# Side-chain replacements in a nanobody against a Methylocella cupin

One loop aspartate stands out on this target, the Cupin 2 conserved barrel domain-containing protein from Methylocella tundrae. Four residues of the starting nanobody meet it, while others cover a neighboring patch of methionine and isoleucine side chains. All structures and binding effects described here come from computational prediction, not from bench measurements.

Target sequence: MSRCVRLYSGTDGQSHVEELEWPVGEKRPVRLVHIEESPPGSALDWHVAPCEQYVVTLLGMLEFTTRDGETFILAPGDVLLADDTTGSGHRWRLIDASPWRRMYVEFVRS

Starting nanobody: QVQLQESGGGLVQAGGSLRLSCAASGSISDALVLGWYRQAPGKQRELLASIKRDGTISYADSVKDRFTISRDNAKNTVYLQINSLKPEDTAVYYCNSLYLRRTGKLDEYWGQGTQVTVSS

Computed backbone of the complex, before any changes:
Amino acid sequence: MSRCVRLYSGTDGQSHVEELEWPVGEKRPVRLVHIEESPPGSALDWHVAPCEQYVVTLLGMLEFTTRDGETFILAPGDVLLADDTTGSGHRWRLIDASPWRRMYVEFVRS
Amino acid sequence: QVQLQESGGGLVQAGGSLRLSCAASGSISDALVLGWYRQAPGKQRELLASIKRDGTISYADSVKDRFTISRDNAKNTVYLQINSLKPEDTAVYYCNSLYLRRTGKLDEYWGQGTQVTVSS
């Protein structure tokens, strides 16, 4: 079953993970949309989200980890709301031999 | 706790084939991902092939059409058939299993590796 997951910056300066209810019917202004692909074996070390954005996985399976040791998996059909734009951040690695293809939906900053 | 043990490596001439096996001490049927990796001296570990719980199989481009991953759940064993071997395939080959806990955390297990050496 597809998941909707949020990464956010807590008041403790750490990235945290929560499950979201699907935001069915929600409309939000978008700055831009882009599709990216990372080759098999890709990983990115500790970083923060560059902006509040959806990350929609289309292909591949990813493990995400926060500095506190929380982990979650993104697979095709899963949606991440990446909103940990400050603090300790997260890292990810591709755990599937396929590429990671995903769509970024960057929201307008208020 | 799952323990993994690779076997089937060895010295082989270019163009040859080997069948690597990975015996697990526990059930592999519920593994989220079963995978084969390799690591050559001085290089990063490379994911070559994976089987997901739903049966989906994926291969890295470097080994597509030469390598075949499979499993036998009754024997708790994962296989990697490695054909048309080239000297650049020389590496230690590792199997890996990932299990998803109900908490959402992954339990990850690695074998000790089996050496594959391809002579020209």

Numbering runs sequentially along each chain, with no antibody scheme. Every replacement is in the binder, and each trial builds on the best design so far, the parent.

## Trial 1: S58L

S58 in CDR2 hydrogen-bonds to target D96 and rests against A97 and S98. So here's the deal with S58L: it is predicted to bind worse than the parent. No reliable pose emerges, but leucine is probably too bulky beside this loop.

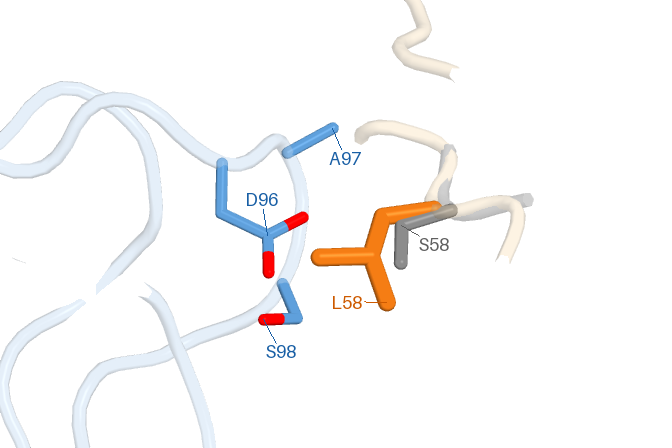
S58L on the parent's pose, with the old side chain gray, the new one orange and target D96, A97 and S98 blue. In every panel, a dashed line is a polar contact in that particular model; the description keeps to bonds found in a majority of the models.

## Trial 2: S58W

The same serine, lying along target D96 to S98, becomes tryptophan. The modelled grip loosens sharply. The variant cannot be placed with confidence, and a larger penalty for a larger side chain suggests crowding.

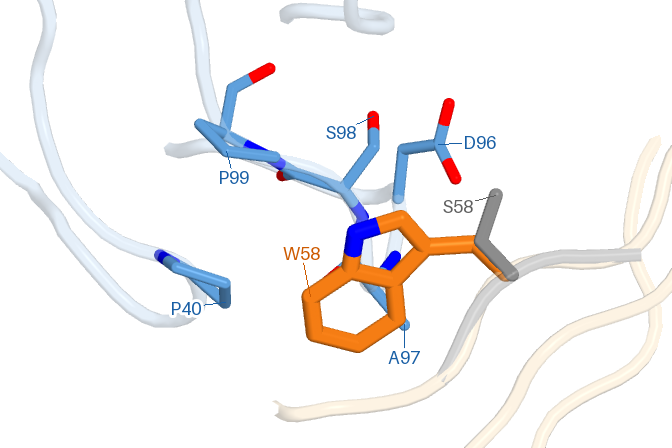
S58W overlaid on the parent's pose, with target P40, D96, A97, S98 and P99.

## Trial 3: S58E

Glutamate now replaces the serine that bonds to target D96. The predicted affinity trails the parent's by a wide margin. There is no dependable pose to inspect, though extra length and a negative charge near an aspartate are both plausible causes.

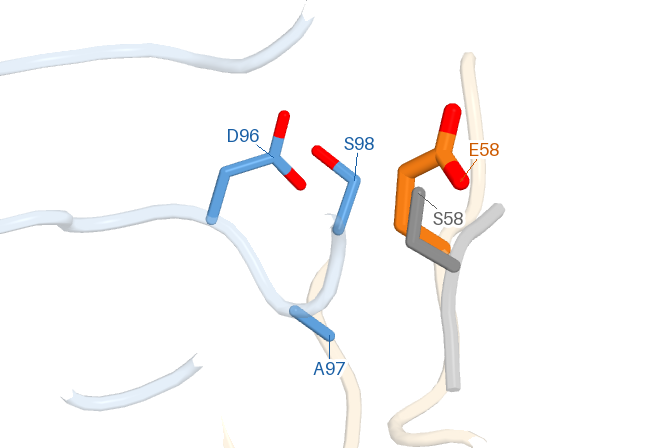
S58E beside target D96, A97 and S98.

## Trial 4: D30S

D30 in CDR1 has no consistent contact with the target. The computed verdict on D30S is essentially unchanged binding. Serine finds no partner either, which likely explains why the charge matters so little. The parent keeps D30.

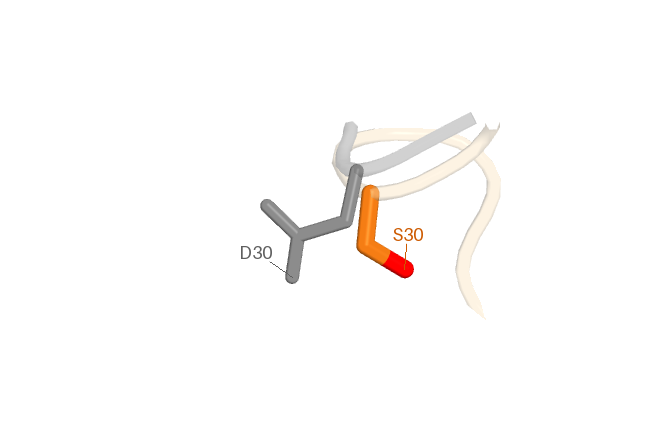
D30S, with no target residue near enough to draw.

## Trial 5: S50T and E108S

S50 in CDR2 hydrogen-bonds to target D96 and the backbone of A97, while E108 in CDR3 forms a salt bridge with target R93. Set against the parent, the double variant shows far inferior predicted binding. Its placement is uncertain. Threonine's added methyl may crowd the loop, and serine cannot form the salt bridge, but the two effects cannot be separated.

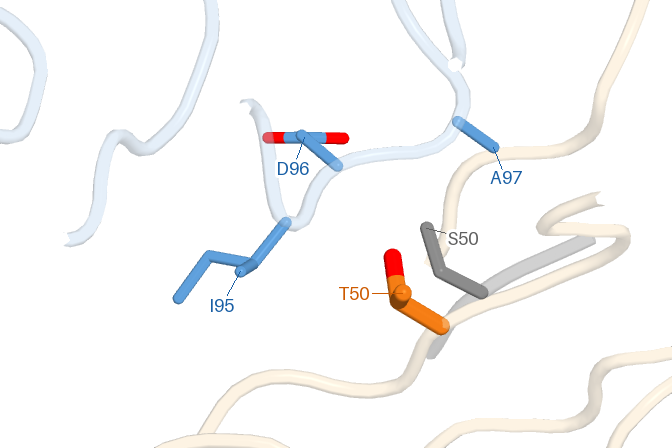
S50T beside target I95, D96 and A97.

## Trial 6: K52T

K52 in CDR2 lies against target M61 and D96, forming a salt bridge with the latter. Here's the deal with K52T: it is expected to bind better, and it joins the parent.

Threonine keeps the M61 contact and gives up the bridge. Binder S50 and S58 lose their hydrogen bonds to target D96, while binder V33 and S50 now press against it. Polar bonds must repay the cost of shedding water, so a compact side chain that allows closer packing may be the better bargain.

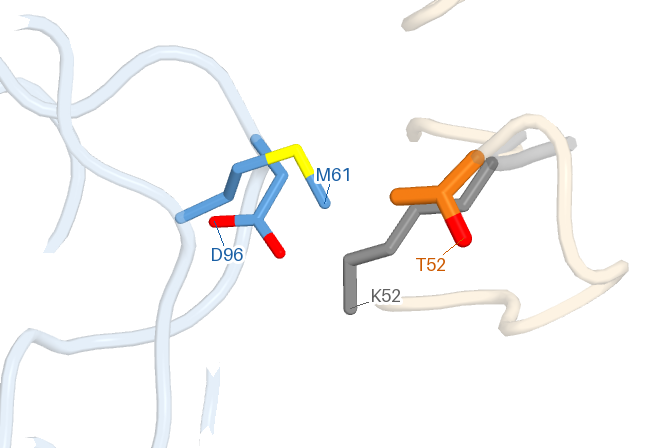
K52T beside target M61 and D96.

## Trial 7: Y59R

Y59 in CDR2 only grazes target A97. With Y59R, the predicted grip neither tightens nor loosens appreciably. Arginine brushes A97 just as lightly, suggesting a peripheral position, and Y59 stays.

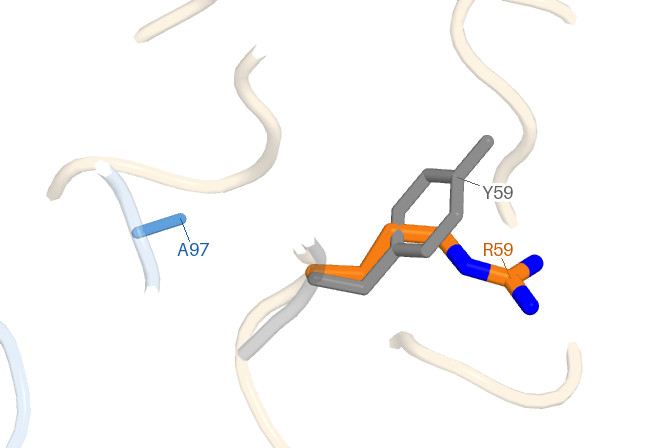
Y59R near target A97.

## Trial 8: L32F and L106M

L32 in CDR1 covers target M61 and I73, and L106 in CDR3 sits on target E63, I73 and I95. The computed affinity of this pair falls far behind the parent's. No trustworthy pose results. A wider ring or a longer chain could spoil the fit on this largely hydrophobic patch, and either replacement may be responsible.

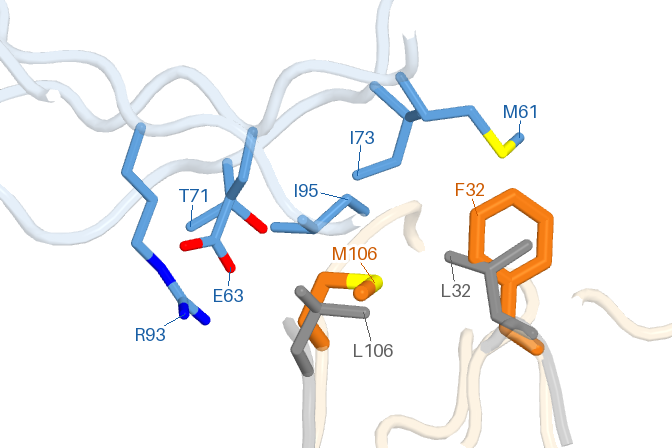
L32F and L106M with target M61, E63, T71, I73, R93 and I95.

## Trial 9: S50V

S50 now rests against target D96 and still bonds to the A97 backbone. The verdict on S50V is greatly reduced predicted binding. The bound arrangement is unresolved, but valine removes the hydroxyl and adds a branch, and either could hurt here.

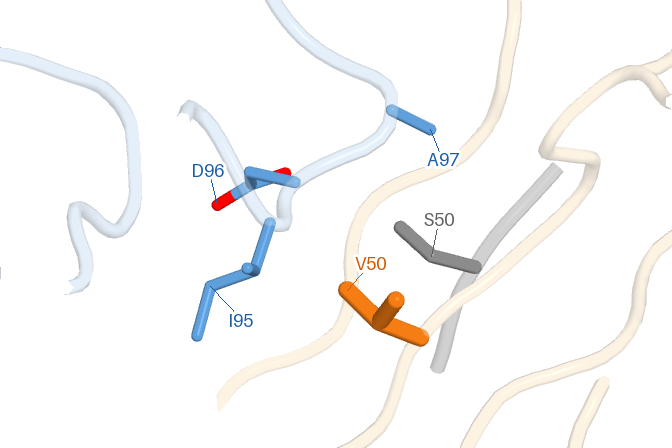
S50V beside target I95, D96 and A97.

## Trial 10: L98K

L98 in CDR3 leans on target I95. Compared with the parent, L98K comes out superior in modelled binding and is carried forward.

Lysine still contacts I95, presumably through its hydrocarbon stem, and binder T52 gains contact with target D96. A subtle reseating may be the benefit. No new salt bridge appears, so the contacts give no grounds for crediting the charge.

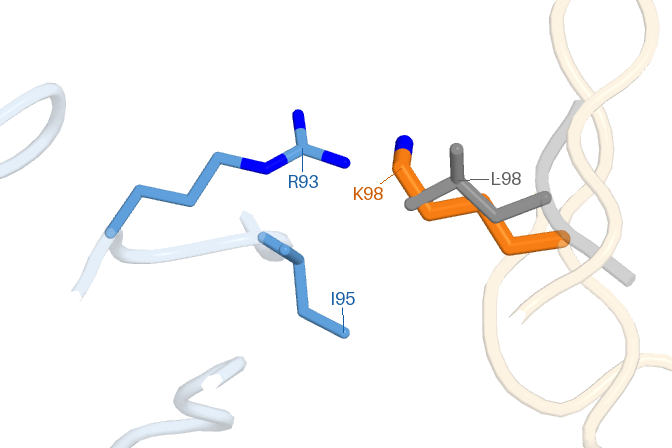
L98K beside target R93 and I95.

## Trial 11: R53I and S58A

In CDR2, R53 has no lasting target contact, and S58 lies against target A97 and S98. The deal with this pair is that it is predicted to bind better, so both replacements enter the parent.

I53 also lacks a steady partner, while A58 keeps the serine's contacts. Since S58 no longer bonds to target D96 after K52T, its hydroxyl may be dispensable. Still, neither replacement is tested alone, so neither can claim the gain.

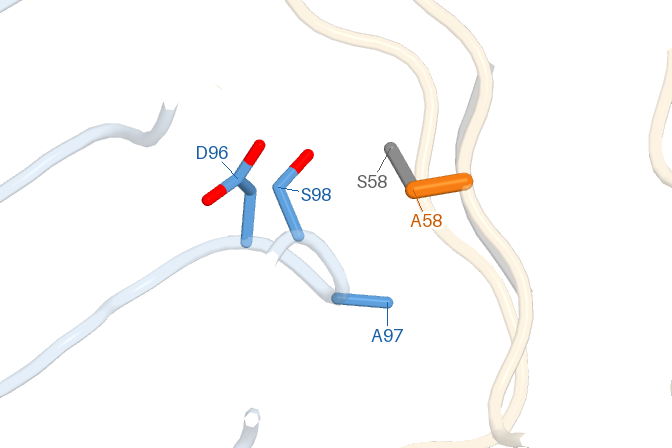
S58A beside target D96, A97 and S98.

## Trial 12: T56S and L106F

T56 in CDR2 makes no regular contact, whereas L106 spans target E63, I73 and I95. The variant's predicted grip loosens a great deal. S56 remains unengaged and F106 touches the same three residues, but binder L100 loses contact with target I73. The rigid ring may be unsettling CDR3, although T56S could contribute.

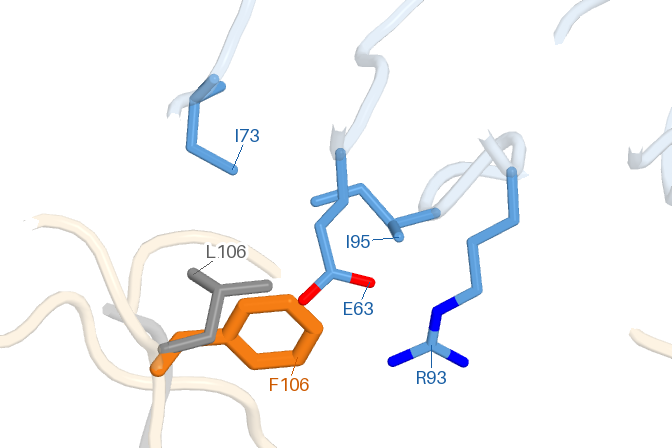
L106F with target E63, I73, R93 and I95.

## Trial 13: S50K

Lysine replaces the serine tucked against target D96 and bonded to the A97 backbone. The expected affinity trails the parent's badly. No convincing pose is found. A positive charge near D96 looks attractive on paper, but lysine probably cannot fit where serine does.

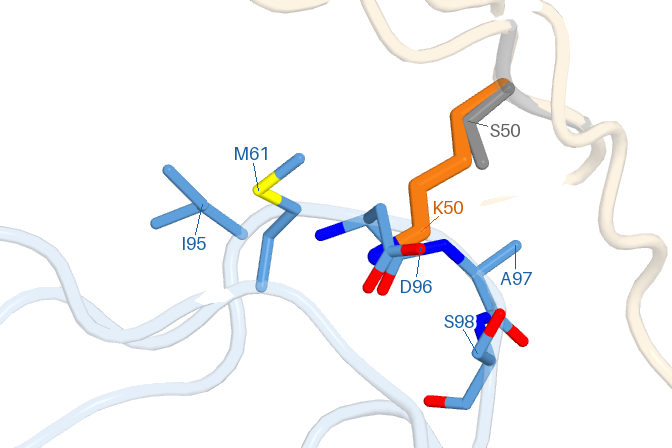
S50K on the parent's pose, with target M61 and I95 through S98.

## Trial 14: L106F

This time the leucine over target E63, I73 and I95 is replaced on its own. The computed verdict is reduced binding. Phenylalanine retains those contacts, but binder E108 loses its salt bridge to target R93.

Both F106 variants thus sacrifice another CDR3 interaction, suggesting that the ring fits only at its neighbors' expense. The contacts do not explain why the drop is steeper with T56S.

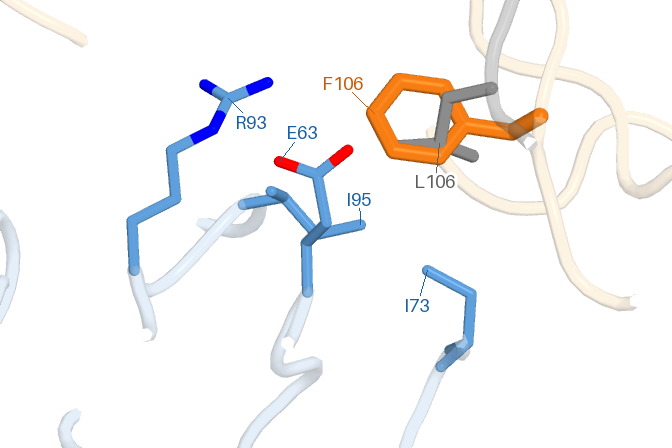
L106F alone, with target E63, I73, R93 and I95.

## Trial 15: L100I

L100 in CDR3 rests on target I73. Set against the parent, L100I is about indistinguishable in predicted binding. Isoleucine keeps the contact, so either branching pattern seems to serve. The parent retains L100.

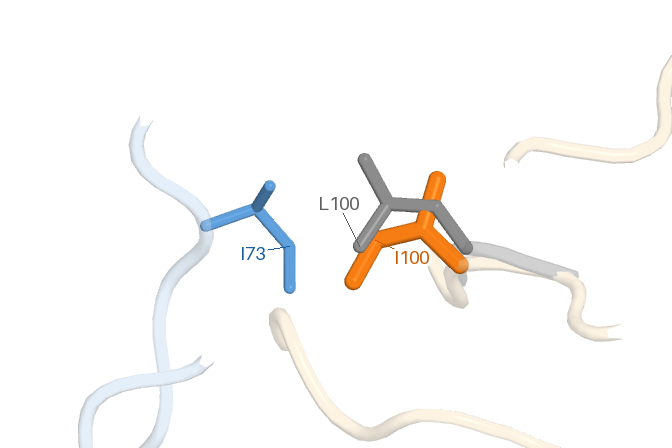
L100I beside target I73.

## Trial 16: S50A and L106Y

S50 engages target D96 and the A97 backbone, and L106 covers target E63, I73 and I95. Here's the deal with this variant: it is predicted to bind far worse. Its pose is unreliable. Alanine lacks the bonding hydroxyl and tyrosine brings another bulky ring, so either or both may be at fault.

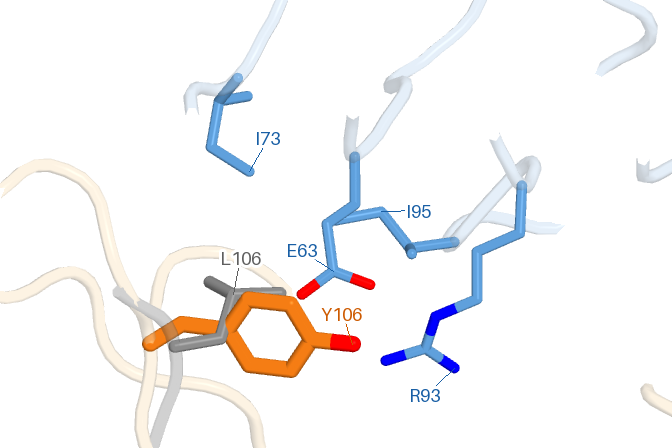
L106Y on the parent's pose, with target E63, I73, R93 and I95.

## The resulting design

The best design comes from trial 11 and carries K52T, R53I, S58A and L98K. It is predicted to bind far better than the start, with moderate confidence in the interface.

Final sequence: QVQLQESGGGLVQAGGSLRLSCAASGSISDALVLGWYRQAPGKQRELLASITIDGTIAYADSVKDRFTISRDNAKNTVYLQINSLKPEDTAVYYCNSKYLRRTGKLDEYWGQGTQVTVSS

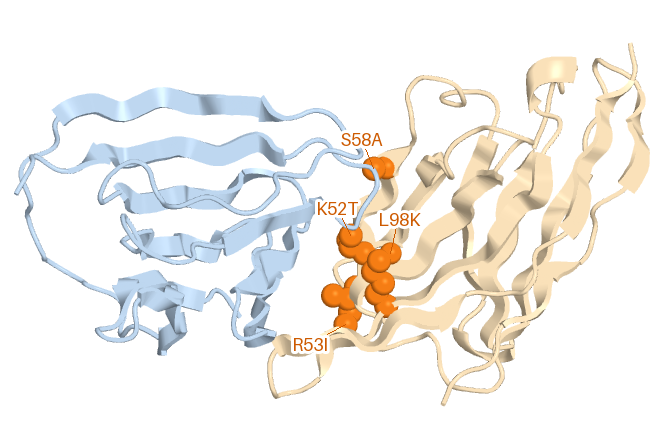
The final complex, with the target pale blue, the binder pale orange and side chains that differ from the start as orange spheres.

## What this target wants

Around the target's I95 to S98 loop, the predictions favor compact CDR2 side chains: serine at 50 for its bond to the target A97 backbone, threonine at 52, and alanine or serine at 58. Binder V33 and framework L47 add hydrophobic contact, and lysine is preferred to leucine at binder position 98.

Over target M61, I73 and I95, they favor keeping aliphatic residues, with leucine at binder positions 32 and 106 and leucine or isoleucine at 100. The final model also pairs binder E108 with target R93, bonds the backbones of binder G104 and K105 to target T71, and links K105 to the target G69 backbone, though none of these positions is tested alone.

The predictions argue against large or acidic residues at binder position 58, replacing S50, and aromatic rings at 106. The replacements tried at peripheral positions 30 and 59 make little difference.